# Designing a minibinder for malonate decarboxylase subunit delta

This site on malonate decarboxylase subunit delta from Acidocella is a largely helical surface where hydrophobic side chains lie among aspartates and arginines. A binder has to cover the greasy parts without leaving the neighbouring charges buried and unpaired.

Target sequence: MEQFQIRIEPARPAPGGRRLASLGVNASGNLELLVERSLPPGEAVFDIATAATGFRDLWEAVISDLCARLPVGGLHFSINDGGARPDVVGLRLMQGAALMEQPA

Starting minibinder: GRTELLRTYPYYDEDTGETYTIRYYVRIDDDGDEHYFFSIIDENGDVNYFTVLKRYVKLVLANQ

All structures and binding outcomes here are computational predictions, and none has been measured. Each mutant is built on and compared with the baseline, the best design up to that point.

## The helix and the sheet beside it

The first mutant combines Y20M and Y56E. On the binder's second strand, Y20 packs against target L91 and hydrogen-bonds to Q95, while Y56, in its helix, rests on target F55, D57 and L58 and hydrogen-bonds to D57. The mutant scores far below the baseline, with no reliable docking. Two rings are gone, and a glutamate near D57 would probably be repelled.

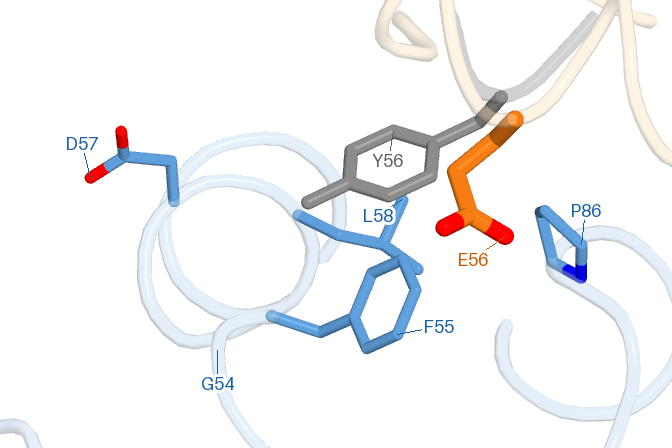
Y56E near target F55, D57 and L58, with the old side chain gray, the new one orange and target residues blue. Throughout, dashed lines are the polar contacts of just the one model drawn; only those that persist from model to model count as bonds in the text.

Next come Y11W, L53I and Y56F. Binder Y11, on the first strand, covers target V88 and L91; L53, in the loop before the helix, shares target D57 with Y56. This also scores far below the baseline and yields no dependable complex. Phenylalanine cannot hydrogen-bond to D57, though either other substitution could be responsible.

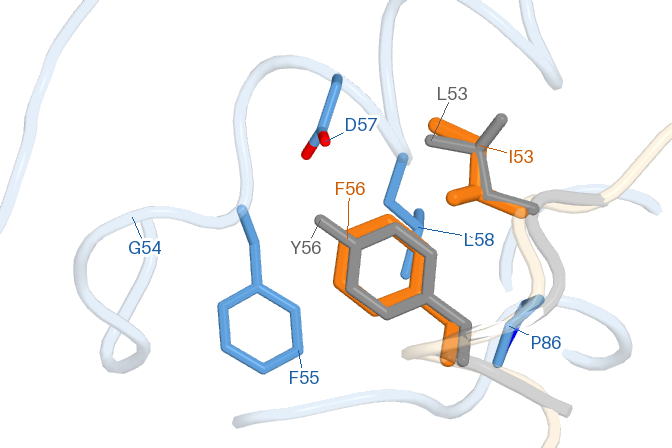
Y56F and L53I near target F55, D57 and L58.

F50Y with Y56V alters the same helix tyrosine and a fourth-strand ring that lies against target V62, L66, R69, G90 and M94. The pair scores below the baseline. Y50 hydrogen-bonds to the G90 backbone but loses its other packing, and V56 touches target F55, L58 and P86 but not D57. A hydroxyl may suit this mostly nonpolar patch poorly, although the valine's effect cannot be separated.

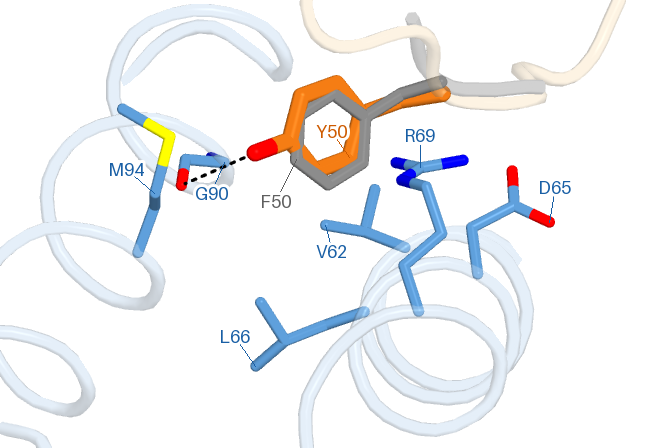
F50Y among target V62, L66, R69, G90 and M94.

T16I changes a binder loop residue that only grazes target Q95, and L53I again replaces the leucine against D57. The result falls far below the baseline, without a credible binding mode. Such modest contacts do not explain so large a drop.

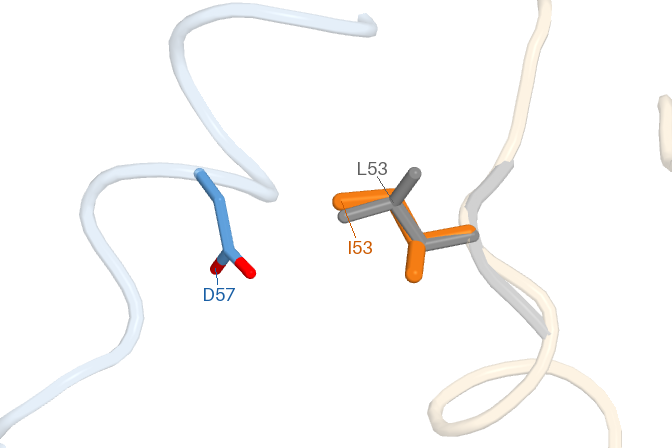
L53I beside target D57.

## The strands and their connecting loops

Y20F and T51L replace the tyrosine bonded to target Q95 and a fourth-strand threonine that hydrogen-bonds to target D65 through both backbone and side chain. The mutant scores far below the baseline, and its placement is uncertain. Each substitution removes a hydroxyl, and leucine plausibly puts unwelcome nonpolar bulk beside the carboxylate.

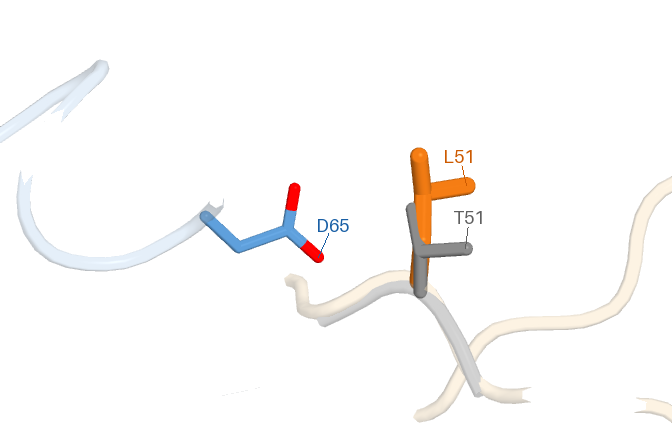
T51L beside target D65.

Y20E is paired with Y49E, at a fourth-strand residue whose backbone hydrogen-bonds to target R69. This one lands below the baseline. E49 keeps the backbone bond, and binder V60 gains contact with target P86. E20 still touches L91 but loses Q95, and a charge is probably a poor cover for leucine.

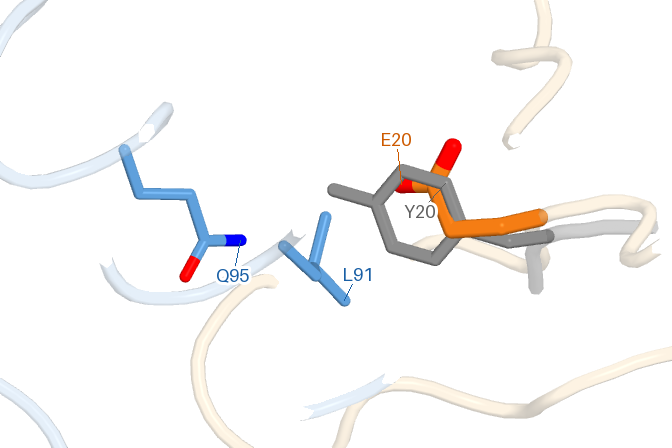
Y20E near target L91 and Q95.

T16V and V52I enlarge a loop valine resting on target P86 and remove the hydroxyl that sits near Q95. They score below the baseline. V16 remains peripheral, I52 adds target L58, and binder V60 again meets P86. The extra packing leaves the decline unexplained.

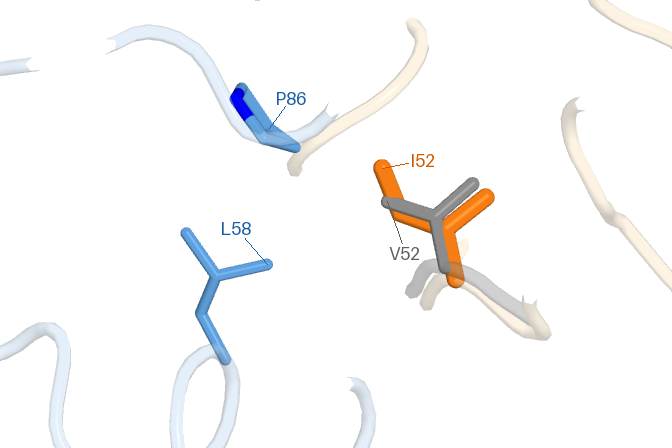
V52I near target L58 and P86.

Y11Q, F38L and L53I alter the binder's contacts with target V88 and L91, with P86 and D87, and with D57, respectively. The mutant comes in far below the baseline, with no trustworthy pose. Losing two rings from the sheet likely costs nonpolar coverage. L53I has now appeared in three undocked mutants, but never alone.

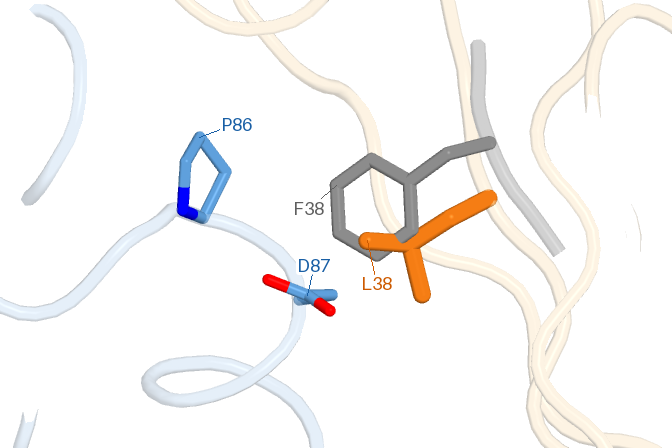
F38L near target P86 and D87.

N48S shortens a fourth-strand residue lying on target M94, while V52L lengthens the one on P86. Together they score far above the baseline and are carried forward. Both keep their partners, and binder V60 touches P86, as it also did in two lower-scoring mutants. Leucine, branching farther from the backbone than valine or isoleucine, may fit the loop better, but the contacts neither explain the gain nor apportion it.

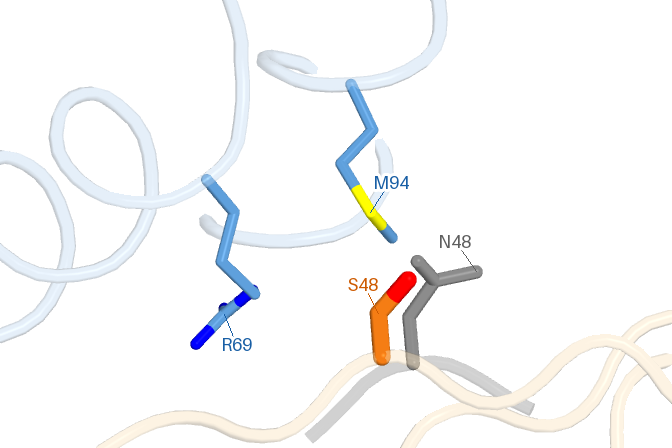
N48S near target R69 and M94.

F38Y adds a hydroxyl to the third-strand ring on target P86 and D87, and L53F places a ring where leucine meets D57. This mutant scores far below the new baseline and cannot be docked with confidence. Crowding at either position is plausible.

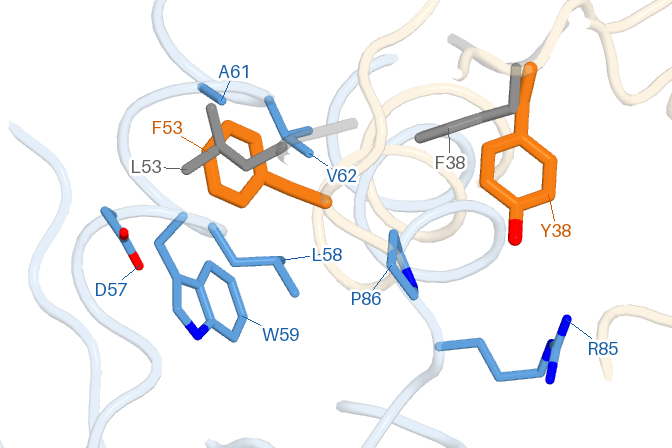
L53F and F38Y overlaid on the earlier design's pose, near target D57, L58, R85 and P86.

## The central patch and its charged borders

F50W, T51S and L53K arrive together. In this baseline, binder F50 covers target V62, L66, G90 and M94, T51 bonds to D65, and L53 leans on D57. The trio scores above the baseline and replaces it. W50 extends the packing to D65 and R69, K53 forms a salt bridge with D57, and S51 keeps only the backbone bond to D65. Binder S48 also reaches R69, while D15 loses a bond to the target's G24 backbone. Broader coverage and a complementary charge are the likely gains, though neither is isolated.

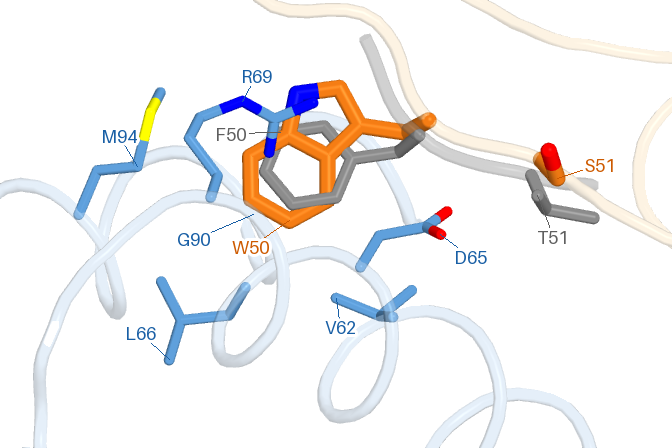
F50W and T51S near target V62, D65, L66, R69 and M94.

Y9D, Y24K and W50A replace that tryptophan and two sheet tyrosines: Y9 hydrogen-bonds to target R85 and D87, and Y24 to D87. The mutant drops far below the baseline, with no convincing complex. Alanine presumably leaves the central patch bare, and D9 could repel D87.

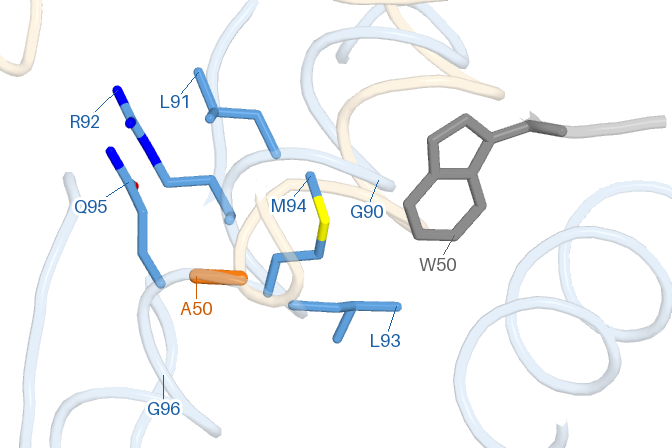
W50A overlaid on the earlier design's pose, near target G90, L91 and M94.

Y20E returns with R55K. Binder Y20 now only packs on target L91, and R55, in the helix, forms a salt bridge with D57. The outcome is far below the baseline, and the docking is unresolved. The earlier Y20E mutant stayed docked, so lysine's shorter reach may contribute despite its conserved charge, though the backgrounds differ.

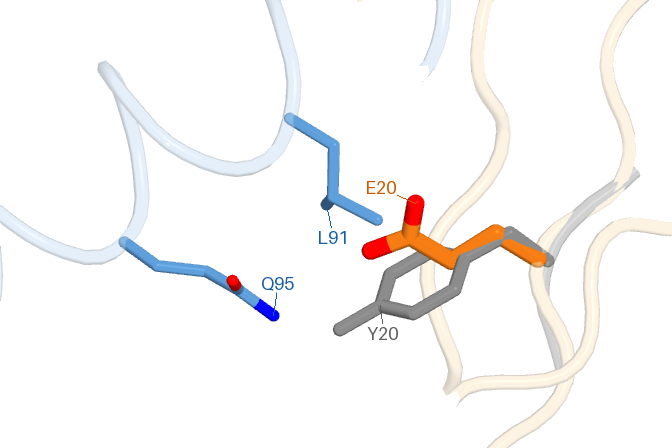
Y20E overlaid on the earlier design's pose, near target L91 and Q95.

## The face over target R85 to Q95

D13F and D15F replace two binder aspartates, on the first strand and the following loop, that both pair with target R92; D13 also hydrogen-bonds to Q95. The mutant scores far below the baseline. F13 packs against target L91, R92 and Q95, and F15 against L23, which apparently cannot make up for two lost salt bridges.

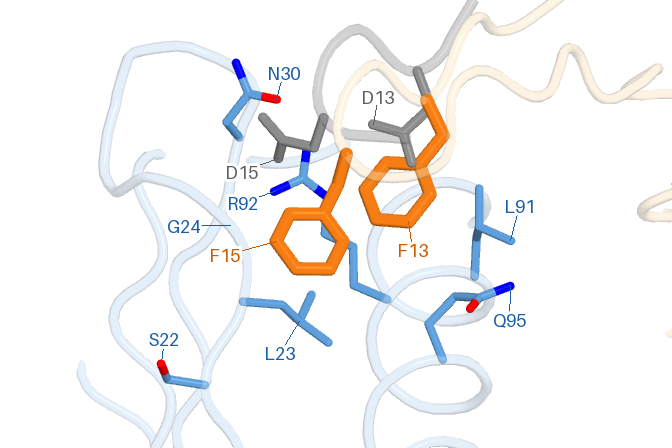
D13F and D15F near target L23, L91, R92 and Q95.

Y20L, I40F and L59Y change three hydrophobic contacts: Y20 on target L91, third-strand I40 on L91 and M94, and helix residue L59 on target F55. They score far below the baseline. F40 adds G90 and binder D15 gains contacts, but L20 scarcely reaches L91 and Y59 has no persistent partner. The two weakened contacts probably outweigh the additions.

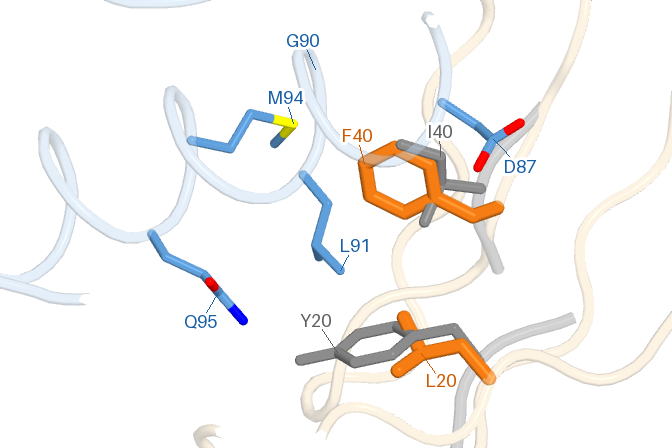
I40F and Y20L near target G90, L91 and M94.

Y9I replaces the tyrosine that packs on target R85 and bonds to R85 and D87, while Y25E changes a second-strand residue with no lasting target contact. The pair scores above the baseline and is kept. I9 retains only the packing on R85, E25 still has no steady partner, and binder Y11 gains a hydrogen bond to target R92. The bonds from Y9 thus seem dispensable; the gain could come from Y11 settling differently or from an indirect effect of E25.

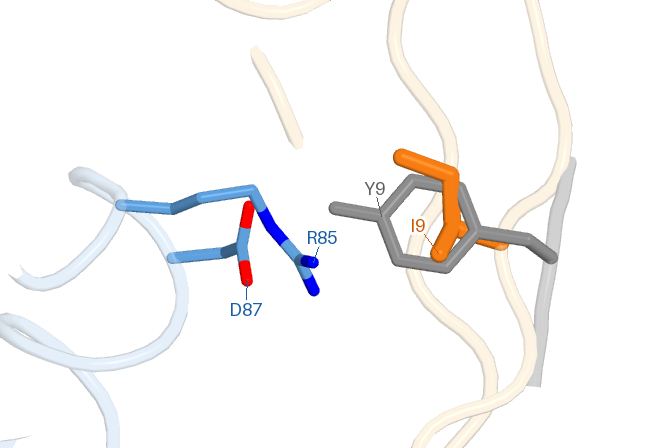
Y9I near target R85 and D87.

## What the target asks of a binder

The best design carries Y9I, Y25E, N48S, F50W, T51S, V52L and L53K. It scores far above the starting design and has a confidently predicted interface.

Final sequence: GRTELLRTIPYYDEDTGETYTIRYEVRIDDDGDEHYFFSIIDENGDVSYWSLKKRYVKLVLANQ

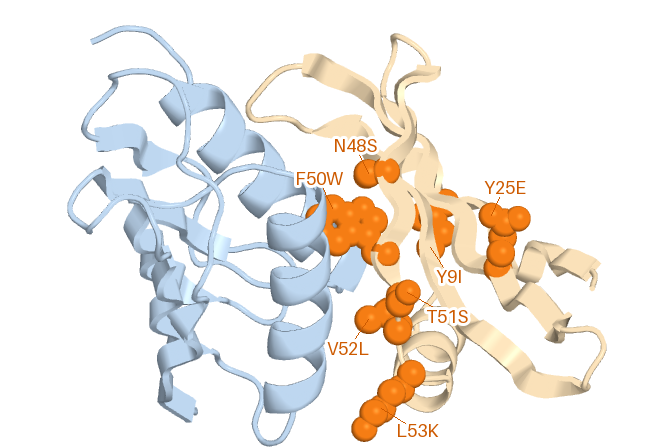
The final complex, with the target pale blue, the binder pale orange and side chains that differ from the start as orange spheres.

The predictions favor a large aromatic at binder position 50, over target V62, L66, G90 and M94, flanked by backbone hydrogen bonds from positions 49 and 51 to target R69 and D65. Serine serves at 48 and 51. Nonpolar coverage continues with binder Y11, Y20 and I40 on target L91, F38 and L52 on P86, I9 on R85, and L59 on F55.

Around this packing, the models favor complementary partners: binder D13 and D15 for target R92, Y24 for D87, and K53, R55 and Y56 for D57. The changes to avoid are trading those salt bridges for hydrophobic bulk, putting an acid near target D57 or D87, and shrinking the ring at binder position 50. Every mutant that replaces binder Y11, Y20, F38 or Y56 scores below its baseline, so these rings are best kept, although substitutions always came in combination and individual roles remain inferences.